Substitutions in a nanobody designed against a Streptomyces acyl carrier protein

The target is an acyl carrier protein from Streptomyces: MNGTSETYDRLVDLLVDRFEVDRAEIAPDTRFEDLDMDSLFLVELLLVIQSEFKADIGEDAATPGDTVAAVAALIEGRRPLTSPGAGAAAATGDRA

The starting binder is a 112-residue nanobody: EVQLVESGGGLVQAGGSLRLSCVASGITISESQLAWYRQPPGNERDWVATIVRNFILYADSVKGRFTVSRDNAKNTLYLQMNSLEPEDTATYYCWDNDHEIWGQGTLVTVSS

Here is the predicted structure of the unmutated complex.
């Protein structure tokens, strides 16, 4: 799969480095359950994500049925509000 | 049954704009994890953007030019494509994560 983002790439690196996932198995549409991650592994992953990305995403923000790209979207939208445009695609001016 | 139907593709000049639609049935788009993908001629399918609830992630290659939005009343996902380039030529697909369903695709051709 071509097409990446910086947040997605960092999440992939985290999965490979900290959770020993084979990089070749990871794509934007890969579900965590496809990587044999159950709810307990995902809770651990979300805690590590919160620390590494400084994102307040909570322990139950995702499920094993979520894709890697979906979790990356949650990370991007849950970052601190020092950049209010990051999670505000709807604030483009025509949906106010 | 879940269905996704893309439309709005066509021929457009470089620098132009086009809005694609993905009409969903059998799901509620505000509660779904949806994505746009595209397949350039002779190439693999590329991820374009993912939307989950009110969070959106764009591929770097389209960030700033493409915008995803929803119309919940029409149960429709949109992809607004601005500043189109010939390399954006592809068949565009929407994808529903929970049901692993693709739409049929809509062809976008960007001419110089």
């Amino acid at each position: 799969m071509n097409g990446t983002s910086e947040t997605y790439d960092r999440l992939v690196d985290l999965l490979v480095d900290r959770f020993e996932v084979d990089r070749a198995e990871i794509a934007p549409d890969t579900r965590f359950e496809d990587l044999d991650m159950d709810s307990l592994f995902l809770v651990e992953l979300l805690l590590v994500i919160q620390s590494e990305f400084k994102a307040d995403i909570g322990e139950d923000a995702a499920t094993p049925g979520d894709t890697v790209a979906a979790v990356a979207a949650l990370i991007e939208g849950r970052r601190p509000l020092t950049s209010p445009g990051a999670g505000a695609a709807a604030a483009t001016g025509d949906r106010a | 049954e879940v269905q996704l139907v893309e439309s709005g593709g066509g021929l457009v000049q470089a620098g132009g704009s086009l809005r694609l639609s993905c009409v969903a049935s059998g799901i509620t788009i505000s509660e779904s994890q949806l994505a746009w993908y595209r397949q350039p001629p002779g190439n693999e399918r590329d991820w374009v953007a993912t939307i989950v609830r009110n969070f959106i992630l764009y591929a770097d290659s389209v960030k700033g030019r493409f915008t995803v939005s929803r119309d919940n009343a029409k149960n429709t996902l949109y992809l607004q494509m601005n500043s189109l380039e010939p390399e954006d030529t592809a068949t565009y697909y929407c994808w529903d994560n929970d049901h692993e369903i693709w739409g049929q695709g809509t062809l976008v051709t960007v001419s110089s």

In the starting model, the nanobody's CDR2 lies against the target helix running through Ala69, Ala73 and Glu76. Framework residues, including Trp47 and Asp60, meet the target's N-terminal segment, while CDR1 and CDR3 reach the target loops around Asp66 and Arg31.

All structures and outcomes here are computed rather than measured, with each verdict on binding drawn from scoring a predicted interface. Numbering is sequential along each chain and follows no antibody scheme. Substitutions are always in the binder, and each mutant is made from and compared with the working design, the best one so far.

Mutant 1 combines Phe55→His, Ile56→Trp and Ala59→Val in CDR2. Phe55 rests on target Ala73, Leu74, Gly77 and Arg78, Ile56 grazes target Ala73, and Ala59 meets target Gly3. The predicted verdict is a gain, and all three are carried forward. His55 keeps only target Ala73 and Leu74, Trp56 stays peripheral, and Val59 covers target Thr4 as well as Gly3. A closer fit to the N-terminal segment may help, though no single substitution can take the credit.

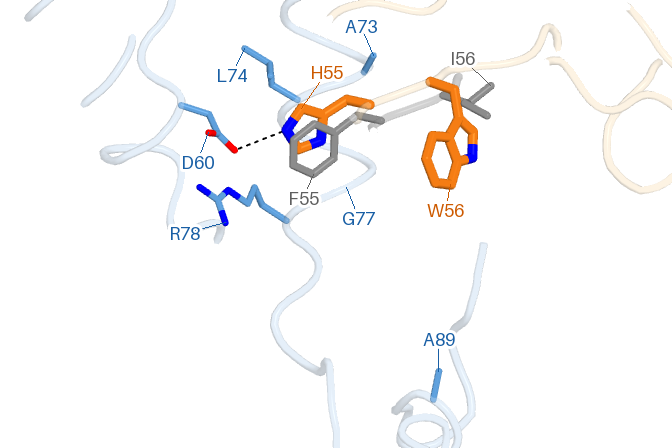
Phe55→His and Ile56→Trp, with old side chains gray, new ones orange, and target residues including Ala73, Leu74 and Arg78 blue. Dashes in these pictures mark polar contacts in a single prediction; the discussion ignores those that don't recur across predictions.

Mutant 2 pairs Val52→Ala with Leu57→Pro. Val52 sits on target Ala70, and Leu57 spans target Ser5, Ala72, Ala73 and Glu76. If these are introduced, binding is expected to weaken greatly. The model finds no reliable placement for the binder. Both substitutions remove nonpolar surface, and proline also removes a backbone NH, so lost packing and a distorted strand are both plausible.

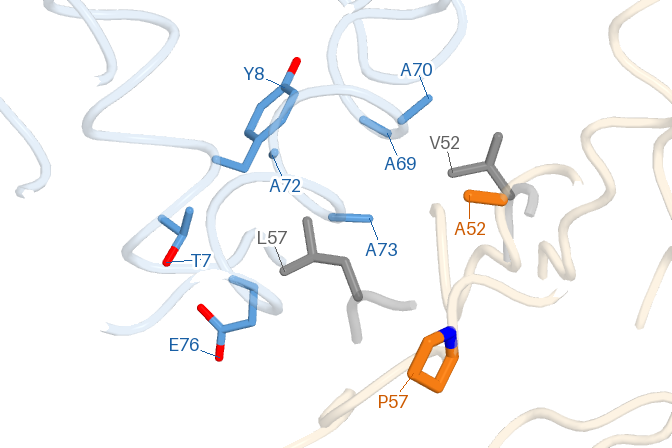
Leu57→Pro and Val52→Ala laid onto the working design's pose, beside target Ala70, Ala72, Ala73 and Glu76.

Mutant 3 makes Leu57→Met alone, where the leucine bridges target Ser5 and the helix. The substitution sharply weakens predicted binding. Met57 keeps the helix contacts but trades target Ser5 for Thr7, and binder Trp47 also loses target Ser5. So modest a rearrangement hardly explains the size of the loss, but a flexible, unbranched chain may fill this spot less firmly.

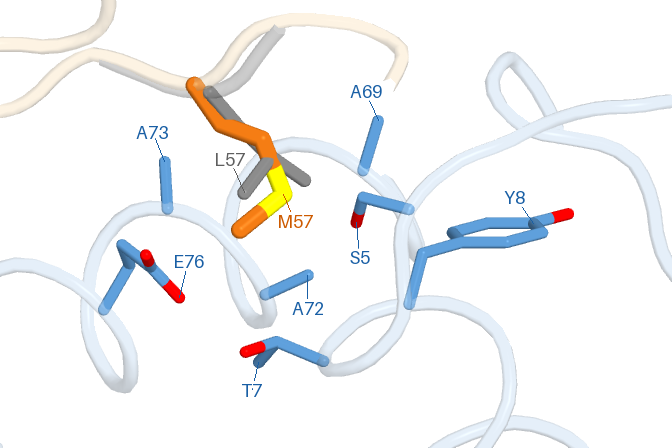
Leu57→Met among target Ser5, Thr7, Ala72, Ala73 and Glu76.

Mutant 4 brings in His55→Asn and, in CDR3, Glu100→Arg. His55 lies on target Ala73 and Leu74, and Glu100 forms a salt bridge with target Arg31. With both introduced, the computed verdict is improvement, and this becomes the working design. The pose shifts, and Asn55 keeps the packing while adding a hydrogen bond to target Arg78. Binder Trp47 leaves target Ala69, and Arg100 puts a positive charge beside target Arg31, which looks unfavorable. The new hydrogen bond or the altered seating may outweigh those costs.

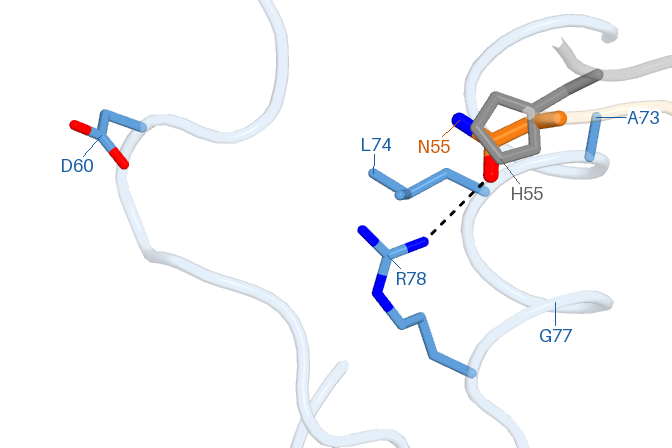
His55→Asn near target Ala73, Leu74, Gly77 and Arg78.

Mutant 5 carries Gln33→Val, Thr50→Ser and Tyr58→Phe. Gln33, in CDR1, lies against target Asp66 and hydrogen-bonds to the backbone of the flanking Gly65 and Thr67. Thr50 meets target Ala69, while Tyr58 only brushes target Ser5, Ala88 and Ala89. With these in place, modelled binding is far weaker than for the working design. Ser50 retains its contact and Phe58 remains marginal, but Val33 scarcely reaches the target. The binder shifts, and its Arg53 loses a salt bridge that the working design makes to target Asp66. Losing the polar hold on this loop is the likeliest cause.

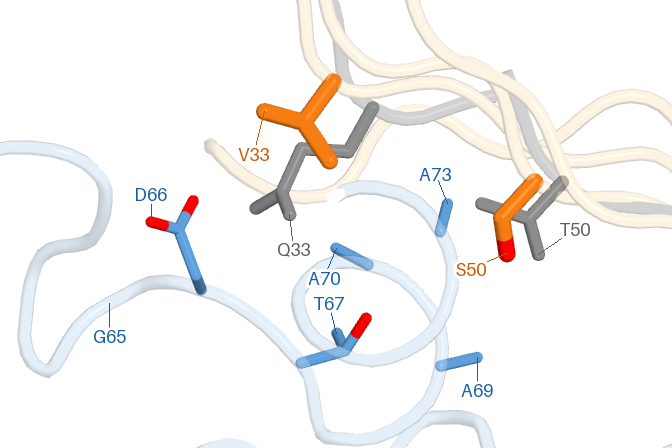
Gln33→Val and Thr50→Ser facing target Gly65, Asp66, Thr67 and Ala69.

Mutant 6 combines Arg53→Trp, Leu57→Glu and Tyr58→Trp. Arg53 pairs with target Asp66, Leu57 lies on the target helix, and Tyr58 is at the rim. The predicted verdict is a large loss, and no dependable complex emerges. Tryptophan cannot replace the salt bridge, and Glu57 would bring a negative charge close to target Glu76, so either could be responsible.

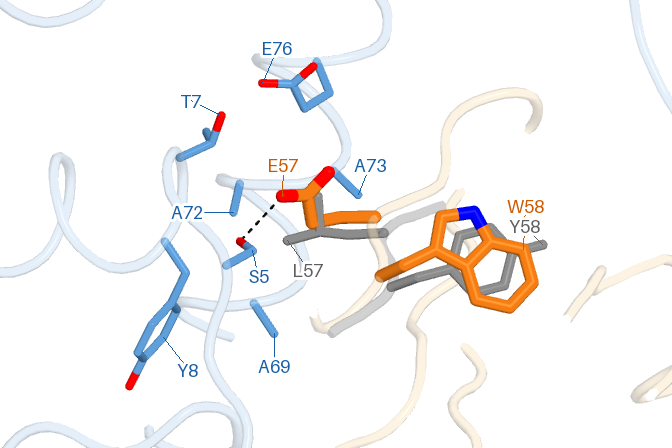
Leu57→Glu and Tyr58→Trp with target Ser5, Ala72, Ala73 and Glu76.

Mutant 7 pairs Asn55→Tyr with Trp56→Tyr. Asn55 contacts target Ala73, Leu74 and Arg78, and Trp56 now rests on Ala89 in the target's tail. If the pair is introduced, binding is predicted to weaken. In a shifted pose, Tyr55 keeps the hydrogen bond to target Arg78 and adds packing there, while Tyr56 leaves the tail and only skims the helix. The lost tail contact may matter, but the two effects cannot be separated.

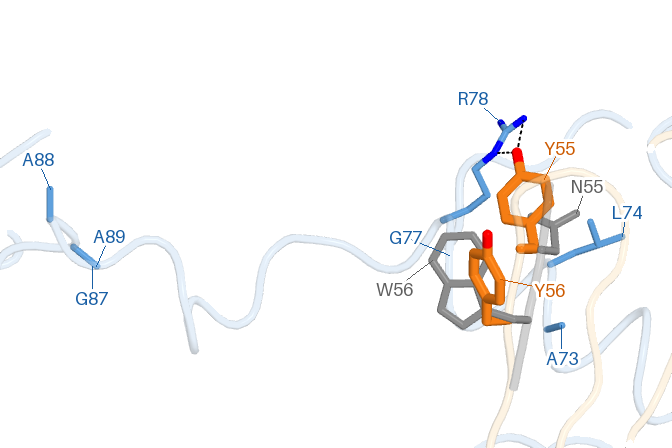
Asn55→Tyr and Trp56→Tyr near target Ala73, Leu74, Arg78 and Ala89.

Mutant 8 carries Ile51→Trp, Leu57→Phe and Val59→Lys. Ile51 has no consistent contact, Leu57 spans target Ser5 and the helix, and Val59 covers target Gly3 and Thr4. Together the substitutions greatly weaken predicted binding, and the binder's position becomes uncertain. All three side chains grow, so crowding at the interface or within the nanobody is a reasonable guess.

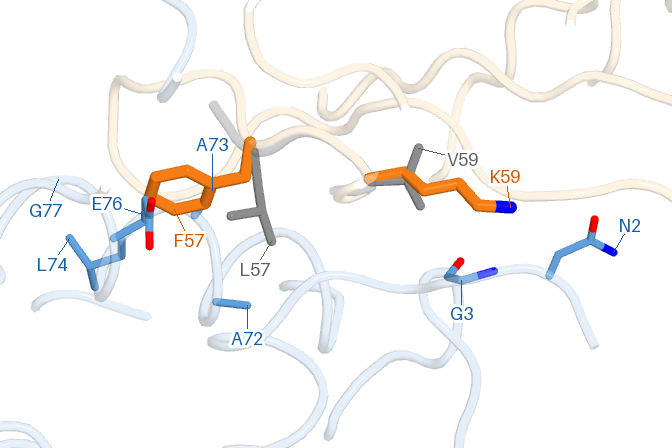
Leu57→Phe and Val59→Lys laid onto the working design's pose, near target Gly3, Ala72, Ala73 and Glu76.

Mutant 9 makes Gln33→Thr and Trp56→Ile. Gln33 bonds to the target backbone at Gly65 and Thr67, and Trp56 touches target Ala89. With these introduced, the computed verdict is severe impairment. Both new residues make only glancing contacts. The binder shifts and gains packing along the target helix, yet the Arg53 salt bridge goes again. Threonine, like valine, is probably too short to make the glutamine's hydrogen bonds.

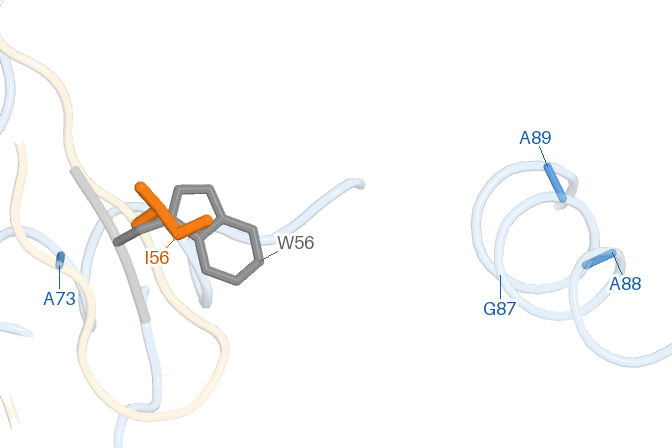
Trp56→Ile with target Ala73, Gly87, Ala88 and Ala89.

Mutant 10 pairs Gln33→Arg with Tyr58→Met, replacing the glutamine on the target's Gly65–Thr67 loop and the tyrosine that brushes target Ser5. With both in place, predicted binding is far weaker than for the working design. Arg33 forms a salt bridge with target Asp66 and a hydrogen bond to target Thr63, while Met58 stays marginal. However, the glutamine's backbone bonds are gone, the pose moves, and binder Lys63 loses its salt bridge to target Glu76. Complementary charge apparently does not make up for the original geometry.

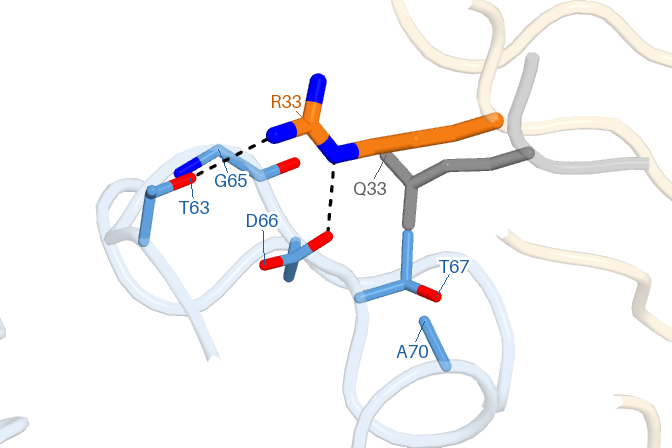
Gln33→Arg beside target Thr63, Gly65, Asp66 and Thr67.

Mutant 11 makes Leu57→Ile alone, at the position touching target Ser5, Ala72, Ala73 and Glu76. The predicted verdict is a gain, and Ile57 enters the working design. It keeps all those contacts and adds target Thr7. As the pose adjusts, binder Trp47 exchanges target Ser5 for Tyr8 and Ala69. Moving the branch to the β-carbon seems to suit the space between the target's N-terminal region and the helix, and may seat the tryptophan better too.

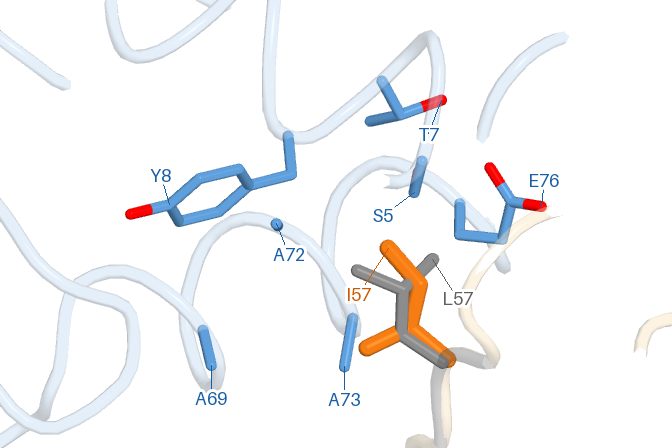
Leu57→Ile among target Ser5, Thr7, Tyr8, Ala72, Ala73 and Glu76.

Mutant 12 makes Arg53→Pro, replacing the CDR2 partner of target Asp66. If it is introduced, binding is expected to weaken. Pro53 makes no lasting contact, and binder Gln33 switches its hydrogen bonding from target Gly65 and Thr67 to Asp66. New bonds from the CDR3 backbone to target Arg31 seem not to compensate. The arginine may therefore both supply a salt bridge and help keep Gln33 in register.

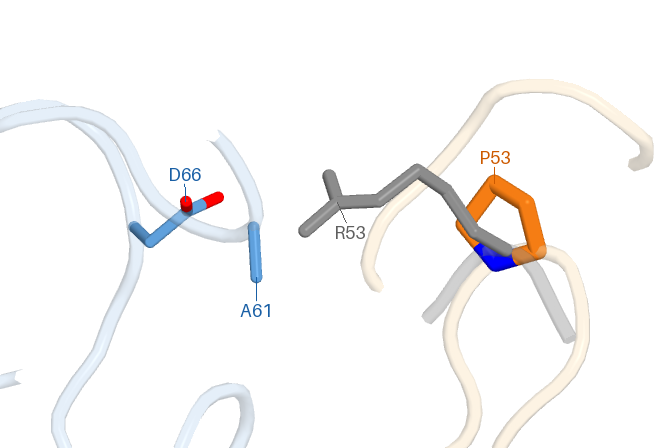
Arg53→Pro near target Ala61 and Asp66.

Mutant 13 combines Arg53→Gly, Tyr58→Asn and Val59→Leu. Arg53 pairs with target Asp66, Tyr58 grazes target Ser5, and Val59 covers target Gly3 and Thr4. The set greatly weakens modelled binding. Asn58 and Leu59 touch what their predecessors did, but Gly53 has no stable partner. In the shifted pose, binder Gln33, Trp47 and Ile57 lose target Gly65, Tyr8 and Glu76 respectively, although Arg100 finds a salt bridge with target Asp34. Removing Arg53 probably contributes, as may the extra flexibility of glycine.

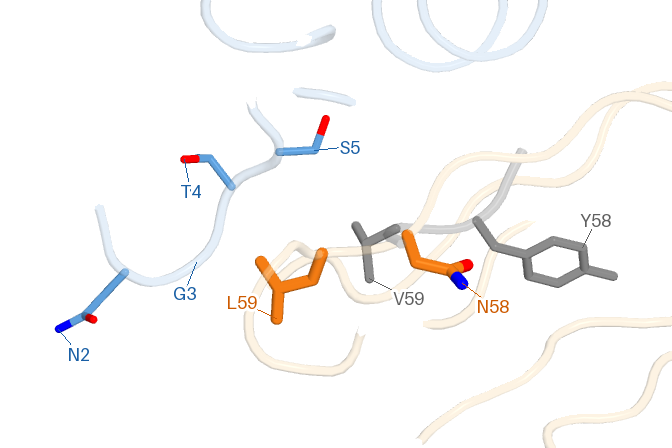
Val59→Leu and Tyr58→Asn along target Asn2, Gly3, Thr4 and Ser5.

Mutant 14 makes Ile57→Thr, where the isoleucine links target Ser5 and Thr7 to the helix. With it introduced, the computed verdict is severe impairment. Thr57 keeps target Ala72 and Ala73 and hydrogen-bonds to Glu76, but no longer reaches Ser5 or Thr7. The pose moves, and binder Trp47 loses target Tyr8. Since threonine is also β-branched, the position appears to need nonpolar bulk as well as branching.

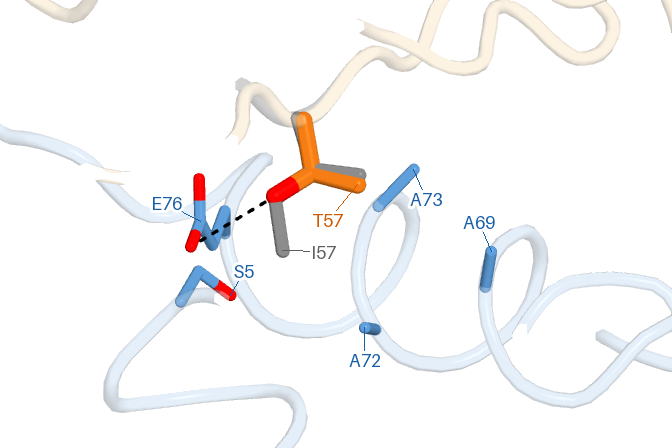
Ile57→Thr with the old binder laid onto the new pose, beside target Ser5, Ala72, Ala73 and Glu76.

Mutant 15 pairs Arg53→Leu with Ile57→Leu, changing the partner of target Asp66 and the side chain that reaches target Thr7. With both in place, predicted binding is far weaker than for the working design. Leu53 makes no persistent contact, and Gln33 again swaps its hydrogen bonds for one to target Asp66. Leu57 loses target Thr7, and binder Trp47 slips from target Tyr8 back to Ser5. This looks like the cost of the missing salt bridge added to a reversal of mutant 11.

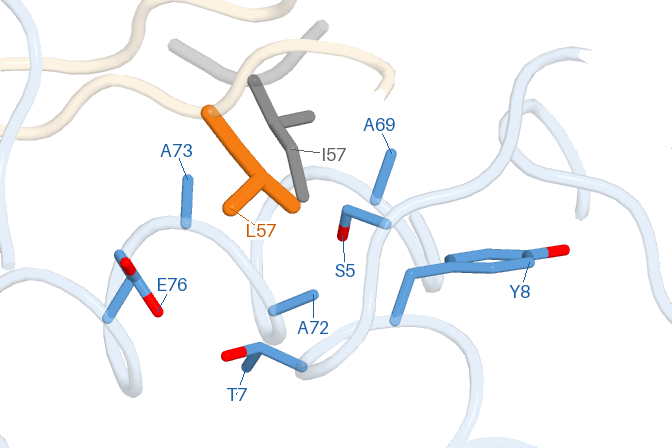
Ile57→Leu among target Ser5, Thr7, Tyr8, Ala73 and Glu76.

Mutant 16 carries Asn55→Tyr and Val59→Thr. Asn55 now rests on target Ala73 and Leu74 without its earlier hydrogen bond, and Val59 covers target Gly3 and Thr4. The predicted verdict is a large loss. Tyr55 extends to target Gly77 and Arg78, hydrogen-bonding to the latter, and Thr59 trades its packing for a bond to the backbone of target Thr4. The binder shifts, costing Gln33 a hydrogen bond to target Thr67 and Trp47 its contact with target Tyr8. The local gains seem to come at the expense of the overall fit.

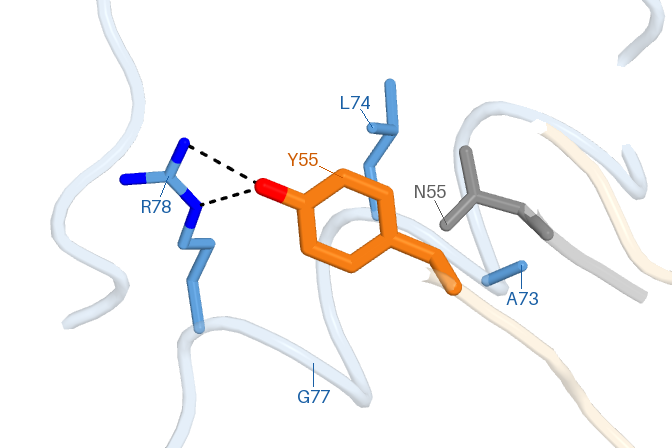
Asn55→Tyr against target Ala73, Leu74, Gly77 and Arg78.

Mutant 17 makes Arg53→Asn alone, at the salt bridge to target Asp66. If it is introduced, binding is expected to weaken greatly. The model gives no trustworthy pose from which to read contacts. A short, neutral amide presumably cannot stand in for the arginine, though that does not explain why it fares worse than proline.

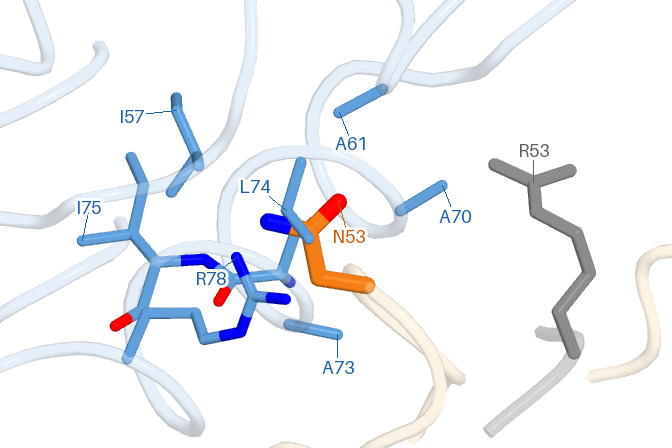
Arg53→Asn laid onto the working design's pose, with target Ala61, Ala70, Leu74 and Arg78.

The best design is mutant 11, which carries Phe55→Asn, Ile56→Trp, Leu57→Ile, Ala59→Val and Glu100→Arg relative to the start. Its interface is confidently modelled, and its predicted binding is far better than the starting binder's.

Its sequence is: EVQLVESGGGLVQAGGSLRLSCVASGITISESQLAWYRQPPGNERDWVATIVRNNWIYVDSVKGRFTVSRDNAKNTLYLQMNSLEPEDTATYYCWDNDHRIWGQGTLVTVSS

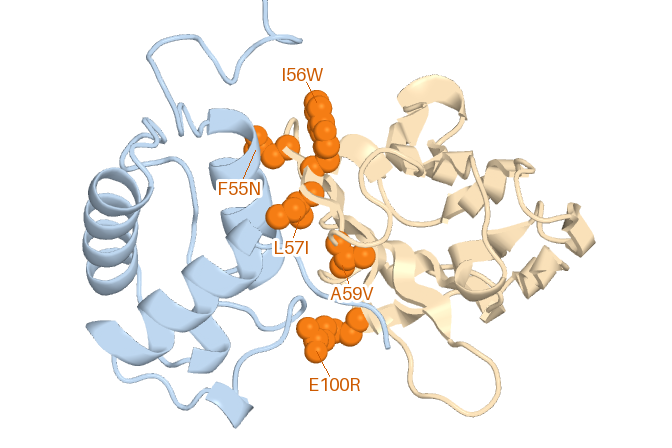
The final complex, with the target pale blue, the binder pale orange, and side chains that differ from the start as orange spheres.

The predictions favor a binder that combines nonpolar packing between the target's N-terminal region and helix with a polar hold on its Gly65–Thr67 loop. For the packing, binder position 57 does best with isoleucine, ahead of leucine, with Trp47 alongside on target Tyr8, Pro28 and Ala69. For the loop, the models prefer Gln33 to reach the target backbone and Arg53 to pair with target Asp66. Binder Asp60 and Lys63, never varied, add a backbone hydrogen bond with target Thr4 and a salt bridge with target Glu76. A compact Asn55 and a nonpolar Val59 are favored more tentatively, since they, like Trp56 and Arg100, were never tested alone. The predictions argue against flexible or polar replacements at 57, against removing the charge at 53 and, on the evidence of combined substitutions, against replacing Gln33. They also give little reward for a new hydrogen bond or salt bridge that comes with the loss of these central contacts.